Biochemist: This site mixes greasy leucines and methionines with charged side chains, on helices beside a proline-containing loop. How does a binder cover the nonpolar surface without stranding a charge away from water?

The target is a DUF1844 domain-containing protein from Acidobacteriota, possibly a single domain of it: MNPAVPEASLTALMHLLAEQALMALGVPHPMMKDAPPANPAVARFYVDLLEVLKAKTEGARGAEESRQLEDLLYGLRMRVMDLKPAAGVPVDPKP

The starting binder is a nanobody, numbered sequentially: EVQLVESGGGLVQAGGSLRLSCVASGITIRNDIMAWYRQPPGNERDWVATIFLEIIRYADSVKGRFTVSRDNAKNTLYLQMNSLEPEDTATYYCWDNKSDIWGQGTLVTVSS

Co-folded model of the target and the binder:
Amino acid sequence: MNPAVPEASLTALMHLLAEQALMALGVPHPMMKDAPPANPAVARFYVDLLEVLKAKTEGARGAEESRQLEDLLYGLRMRVMDLKPAAGVPVDPKP
Amino acid sequence: EVQLVESGGGLVQAGGSLRLSCVASGITIRNDIMAWYRQPPGNERDWVATIFLEIIRYADSVKGRFTVSRDNAKNTLYLQMNSLEPEDTATYYCWDNKSDIWGQGTLVTVSS
């Protein structure tokens, strides 16, 4: 058995979806390479999946799960809303 | 107005440990997507780790040796580096996704 496999839970599912949104926001890209820019459409898709999860689990979440989900959505919504197709070209991260 | 200031770098023997700090001002980092990067001498800057709330991701090269944490009261992001290897020698930078601001960097030198 692989000890790195996380325990299945609603929190694990929320984190899996949030990690995909983070990747689509360009967060794990190396700064020194010509990486593709953030993909707002893909990021929005995963945020929308978290919204679906929220709606479909209404009344079935514990208080902590609900707080975690709201925190994730708040942070991700703000970043997705700030991404504009032509604005905010990423600054080369070289100091 | 946003500033990130790294500290804690220095010279350390292979197998040793260091803890880096990134103090943020002008923003509250609790809900921000933030990351650590490093630039080895003469090489490109590489991603090290990302933190967003309870979600933490690590580059394969540092998994199990490096740990990211955050102290919201001090508005500070940490990078605990254990079992350091000469290949970890680099200038380490913290980065805030929302503001797209980088710190000035802190040099870590690991001698064998």
């Amino acid at each position: 058995m692989n000890p790195a496999v996380p325990e299945a839970s609603l929190t694990a599912l929320m984190h899996l979806l949030a990690e995909q949104a983070l990747m689509a926001l360009g967060v794990p890209h190396p700064m020194m390479k010509d990486a593709p820019p953030a993909n707002p459409a893909v990021a929005r898709f995963y945020v929308d999946l978290l919204e679906v999860l929220k709606a479909k689990t209404e009344g079935a979440r514990g208080a902590e799960e609900s707080r975690q989900l709201e925190d994730l959505l708040y942070g991700l919504r703000m970043r997705v809303m700030d991404l504009k197709p032509a604005a905010g070209v990423p600054v080369d991260p070289k100091p | 107005e946003v500033q990130l200031v790294e500290s804690g770098g220095g010279l350390v023997q292979a197998g040793g440990s260091l803890r880096l700090s990134c103090v943020a001002s002008g923003i509250t980092i609790r809900n921000d997507i933030m990351a650590w990067y490093r630039q080895p001498p003469g090489n490109e800057r590489d991603w090290v780790a990302t933190i967003f709330l309870e979600i933490i991701r690590y580059a394969d090269s540092v998994k199990g040796r490096f740990t990211v944490s955050r102290d919201n009261a001090k508005n500070t992001l940490y990078l605990q580096m254990n079992s350091l290897e000469p290949e970890d020698t680099a200038t380490y930078y913290c980065w805030d996704n929302k503001s797209d601001i980088w710190g000035q960097g802190t040099l870590v030198t690991v001698s064998s």

Structural biologist: We can weigh that replacement by replacement, each trial against the running best. All structures and binding effects here are computed by a model, not measured.

Biochemist: In CDR2, the binder's R57 lies against target E19. What does R57Y do?

Structural biologist: It is predicted to bind better and becomes the running best. The tyrosine hydrogen-bonds to the backbone of target P28 and rests against H29 and P30, so a ring seems to suit this loop.

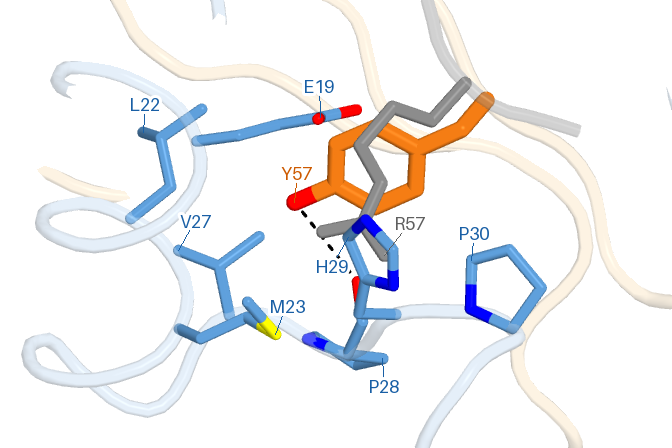
R57Y near target E19 and P28 to P30, with the old side chain gray, the new one orange and target residues blue, as throughout. Only one of the repeated predictions is pictured each time, with dashes for its possible hydrogen bonds; a bond that most other predictions lack is treated as absent in the text.

Biochemist: F52, also in CDR2, contacts target L22, L72, G75 and L76. What about F52R?

Structural biologist: It ranks far worse, and the model cannot place the binder reliably. A charge is probably costly among these leucines.

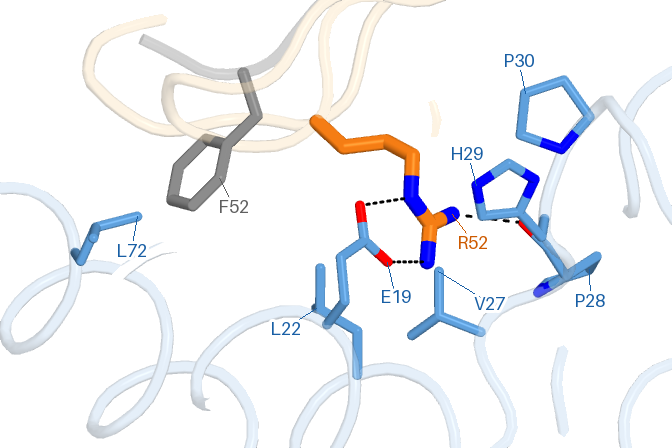
F52R with target L22, V27 and L72.

Biochemist: In the running best, CDR1's R30 forms a salt bridge with target D71, while CDR2's L53 touches D71 and L72. Suppose R30P and L53Y come together?

Structural biologist: The ranking hardly moves, so neither is kept. The proline has no lasting target contact, while the tyrosine retains leucine's partners and hydrogen-bonds to the D71 backbone. Their separate effects are unresolved.

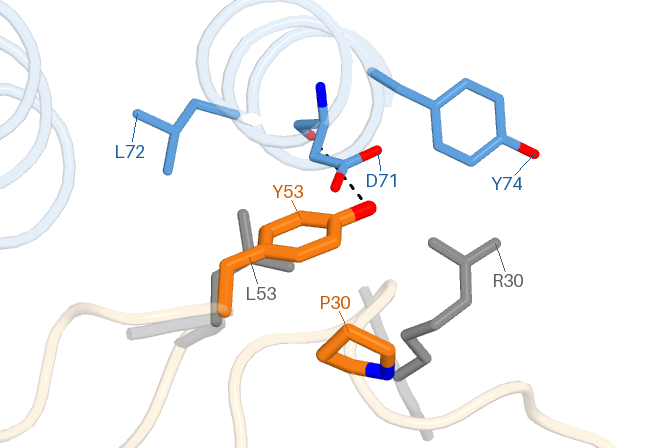
R30P and L53Y with target D71, L72 and Y74.

Biochemist: T50 in CDR2 sits against target V27. How does T50D fare?

Structural biologist: The predicted effect is negative. Aspartate touches V27 and P28, and binder E54 loses its salt bridge to target R67. A carboxylate may be poorly compensated beside these nonpolar residues.

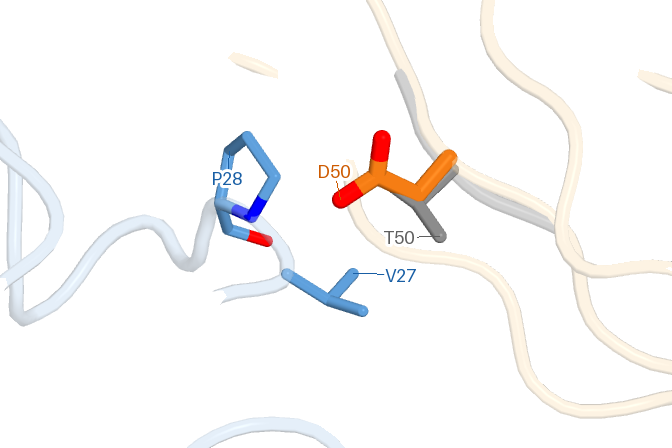
T50D with target V27 and P28.

Biochemist: I33 in CDR1 meets target L22 and V27. And I33Y?

Structural biologist: The model finds it far less likely to bind and settles on no dependable arrangement. The ring may be too large for the space.

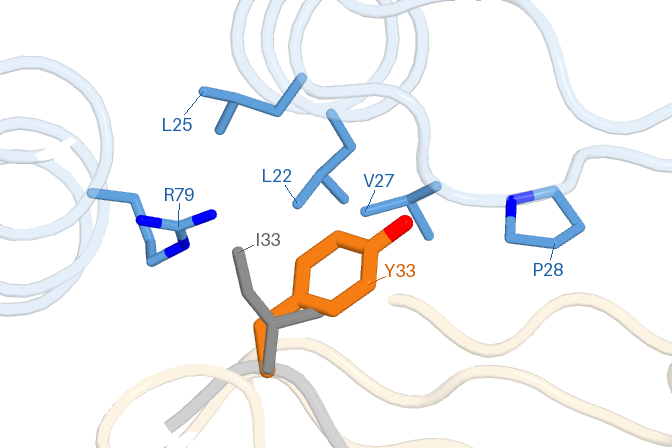
I33Y laid onto the earlier design's pose, near target L22, L25 and V27.

Biochemist: Back at F52, among the target's leucines, what does F52M do?

Structural biologist: It is predicted to bind far worse, with no trustworthy pose. Methionine is nonpolar too, so hydrophobicity alone seems insufficient, and phenylalanine's flat, rigid shape may matter.

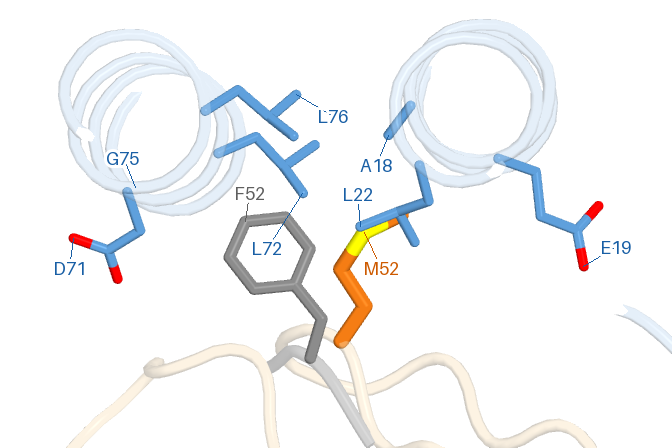
F52M laid onto the earlier design's pose, near target L22, L72, G75 and L76.

Biochemist: What if T50, beside target V27, changes by T50F?

Structural biologist: That ranks worse, and its placement is uncertain. Taken with aspartate, it suggests the position prefers something both small and uncharged.

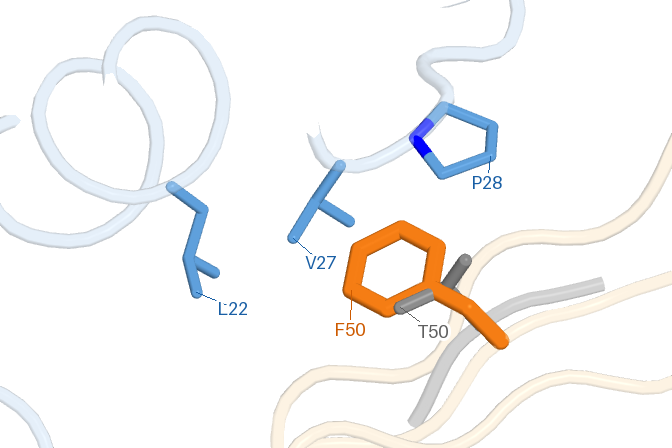
T50F with target L22, V27 and P28.

Biochemist: In CDR2, I55 touches target H15 and L22, and Y58 grazes target P30. What follows from I55E with Y58K?

Structural biologist: The predicted effect is strongly negative, leaving no credible pose. Glutamate near target L22 and E19 could be unfavorable, but this trial cannot divide the blame.

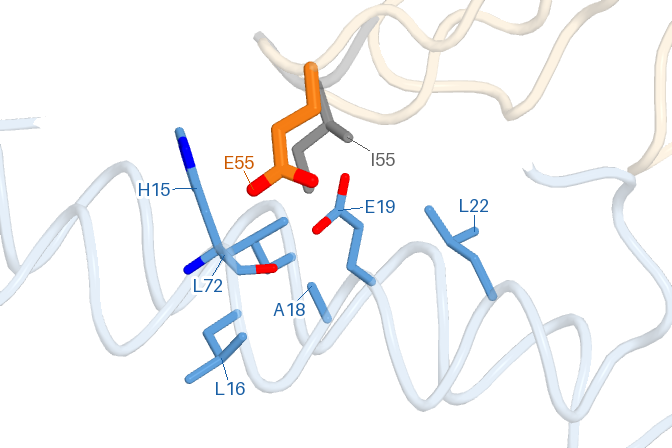
I55E laid onto the earlier design's pose, near target H15, E19 and L22.

Biochemist: How about I33K, where the isoleucine rests on target L22 and V27?

Structural biologist: It ranks far worse, again without a reliable pose. Since tyrosine also fares badly, I infer a need for a compact hydrophobic side chain.

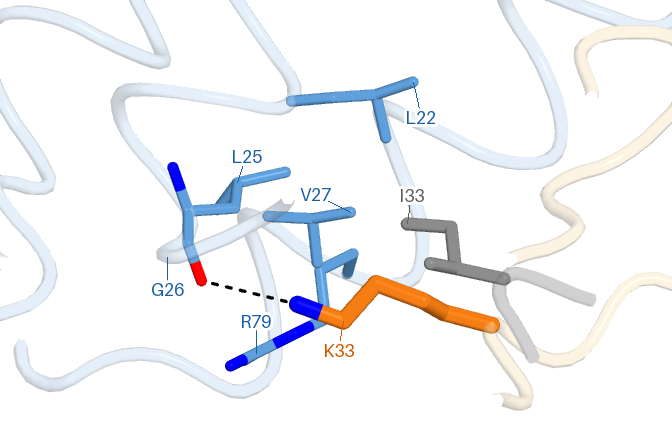
I33K with target L22, L25, V27 and R79.

Biochemist: R30E reverses the charge that pairs with target D71. What happens?

Structural biologist: Predicted binding is essentially unchanged, and R30 stays. Glutamate makes no persistent target contact. The salt bridge apparently contributes little, perhaps because water competes for both charges.

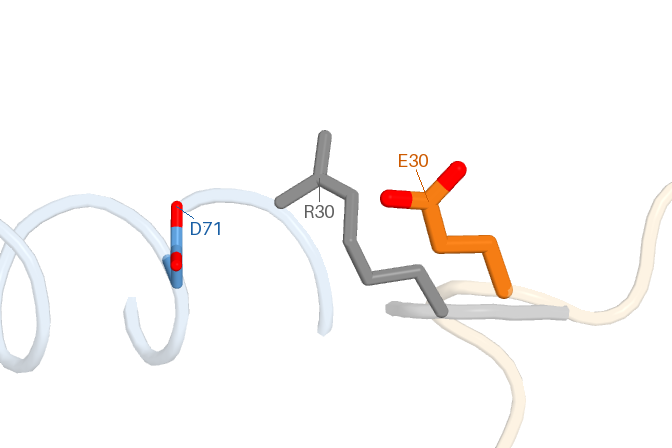
R30E with target D71.

Biochemist: And I55Y alone, replacing the isoleucine against target H15 and L22?

Structural biologist: By the model it is far less likely to bind, and no convincing pose emerges. Tyrosine may crowd the target helix.

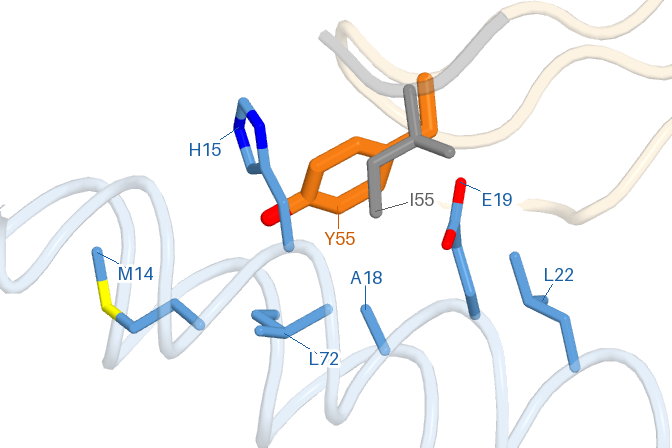
I55Y with target H15, A18, E19 and L22.

Biochemist: L53 lies against target D71 and L72. What does L53H give?

Structural biologist: A design predicted to bind far better, and the new running best. Histidine keeps both contacts and hydrogen-bonds to the D71 backbone. Elsewhere, binder T50 gains a hydrogen bond to the target's P28 backbone, W95 reaches P28, and W47 reaches target M32. Tyrosine makes the same local bond alongside R30P without a gain, so the smaller ring may let the whole binder seat better.

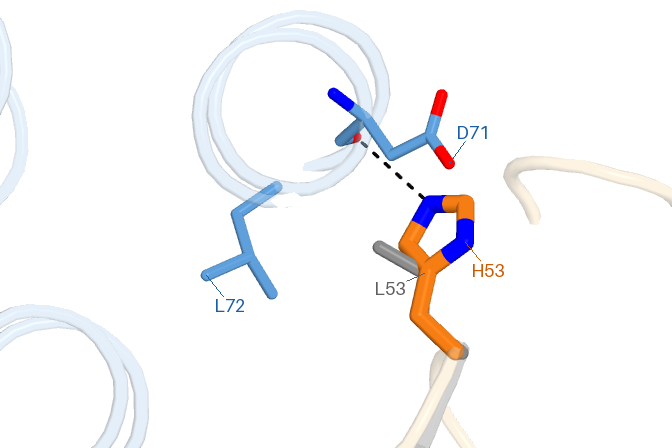
L53H with target D71 and L72.

Biochemist: N31 in CDR1 touches target Y74. What of N31K?

Structural biologist: The predicted effect is strongly negative. Lysine finds no steady partner, and the binder's W47, T50 and I55 lose their links to target M32, the P28 backbone and L22, respectively. That spread suggests the binder shifts.

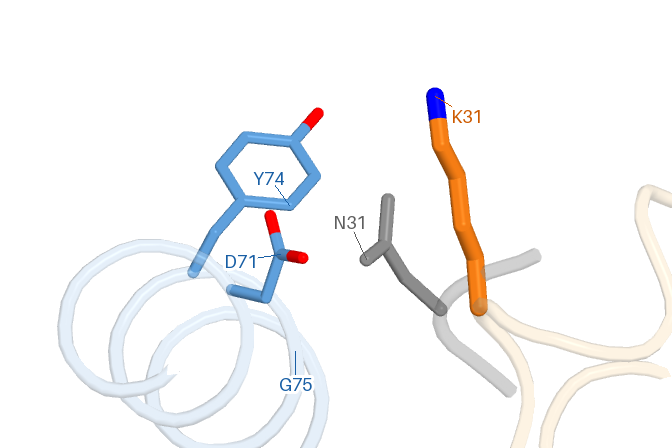
N31K with target D71, Y74 and G75.

Biochemist: N97 in CDR3 lies against target R79 and hydrogen-bonds to it. How does N97D compare?

Structural biologist: It ranks about the same and is not kept. Aspartate forms a salt bridge with R79, but binder K98 loses contact with target M78 and R79, which may cancel any benefit.

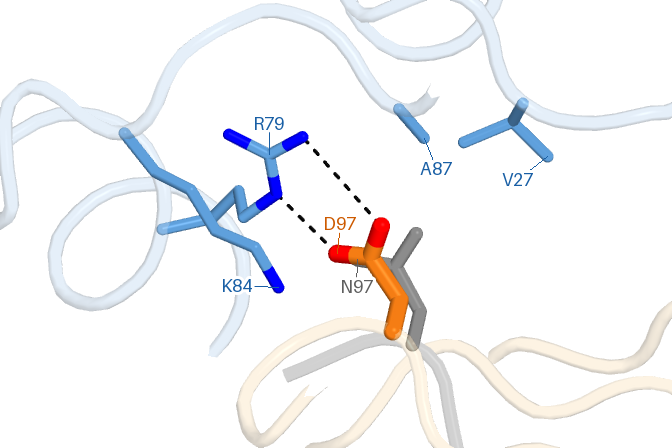
N97D with target V27 and R79.

Biochemist: K98 in CDR3 touches those two residues and forms a salt bridge with target D82, while N31 meets target Y74. What about N31H with K98R?

Structural biologist: The pair is more likely to bind, by the model, and both enter the running best. Histidine touches D71 as well as Y74, and arginine stays against M78 and R79 without the D82 bridge. Their flat groups may cover the helix better, though neither can be credited alone.

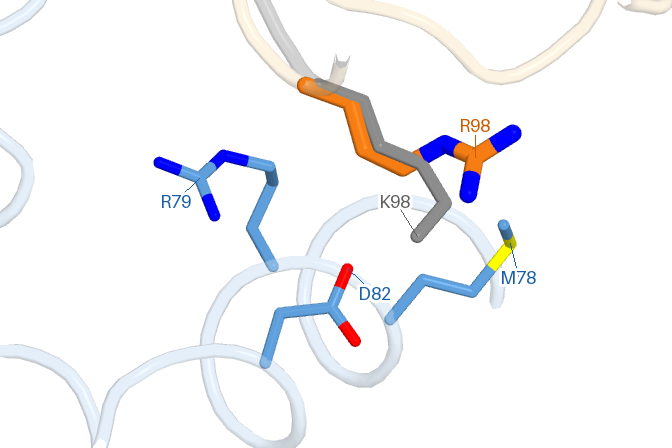
K98R with target M78, R79 and D82.

Biochemist: Y57 now hydrogen-bonds to target E19 and contacts E19, M23, H29 and P30. What does restoring arginine with Y57R do?

Structural biologist: It ranks far worse. Arginine forms a salt bridge with E19 but gives up the other partners. Binder T50 and W95 also lose hold of target P28, with T50 touching V27 instead. Spanning helix and loop seems worth more than pairing charges.

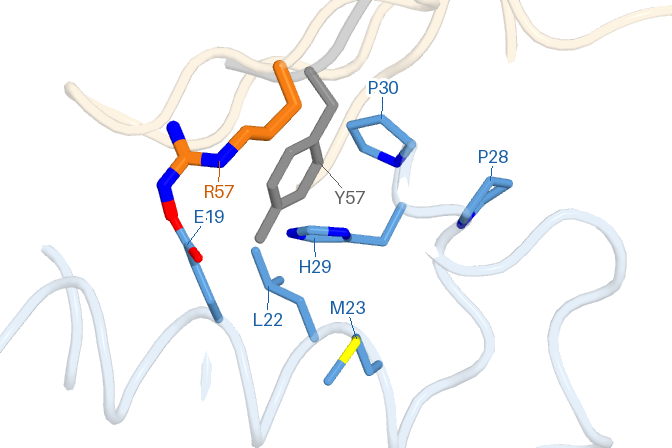
Y57R with target E19, M23, H29 and P30.

Biochemist: F52 still contacts target L22, L72, G75 and L76. And F52L?

Structural biologist: It is predicted to bind far worse. Leucine reaches only L72 and L76. Binder I55 trades target E19 and L22 for L72, Y57 picks up L22, and T50 loses its backbone hydrogen bond. The neighbors appear to rearrange around an underfilled space, consistent with a need for the ring.

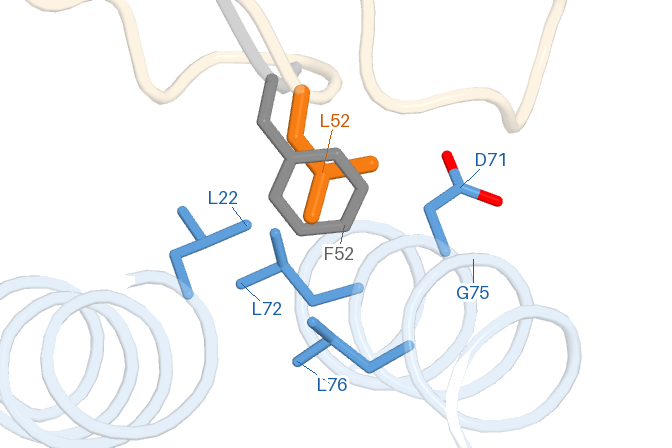
F52L with target L22, L72, G75 and L76.

Biochemist: Y58 only brushes target P30. What does Y58S do?

Structural biologist: The predicted effect is negative. Serine brushes P30 too, so direct contact doesn't explain it. Binder T50 loses its bond to the target's P28 backbone while Y57 gains one, and I55 and Y57 pull away from target L22 and E19, respectively. Y58 may help hold CDR2 in shape.

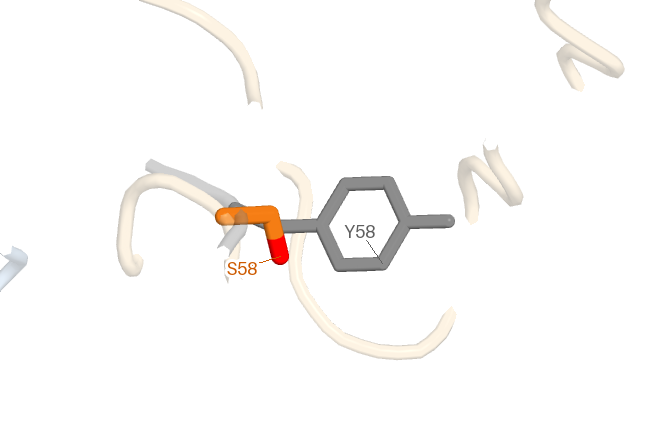
Y58S, with no target residue close enough to be drawn.

Biochemist: Which design comes out best overall?

Structural biologist: The one carrying N31H, L53H, R57Y and K98R. It ranks far better than the start, and the model is confident of its interface.

Its sequence is: EVQLVESGGGLVQAGGSLRLSCVASGITIRHDIMAWYRQPPGNERDWVATIFHEIIYYADSVKGRFTVSRDNAKNTLYLQMNSLEPEDTATYYCWDNRSDIWGQGTLVTVSS

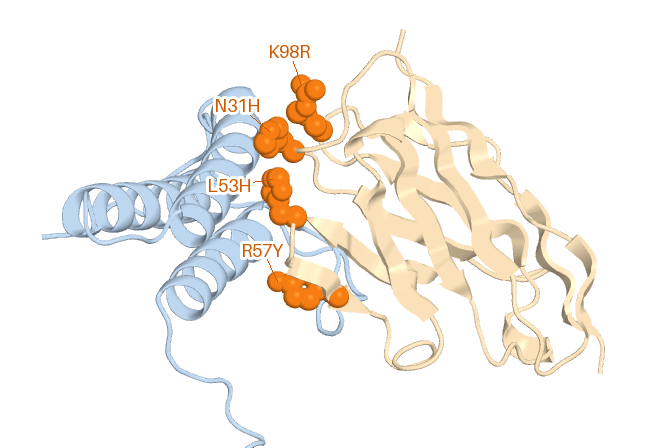
The whole final complex, with the target pale blue, the binder pale orange and side chains differing from the start as orange spheres.

Biochemist: So what does this target want from a binder?

Structural biologist: The predictions favor a closely fitted hydrophobic center, with binder F52 against target L22, L72, G75 and L76, flanked by compact isoleucines at 33 and 55. Around it they favor rings that can hydrogen-bond: H53 at the target's D71 backbone, and Y57 spanning from target E19 to the loop. Binder position 50 does best with small, uncharged threonine, which bonds to the target's P28 backbone. Binder H31 and R98 are favored as a pair, and Y58 is worth keeping despite its slight contact.

They disfavor charge or extra bulk at binder positions 33 and 50, tyrosine at 55, lysine at 31, and even nonpolar stand-ins for F52. Salt bridges at 30, 57 and 97 bring no clear predicted advantage, so shape and well-placed hydrogen bonds come first.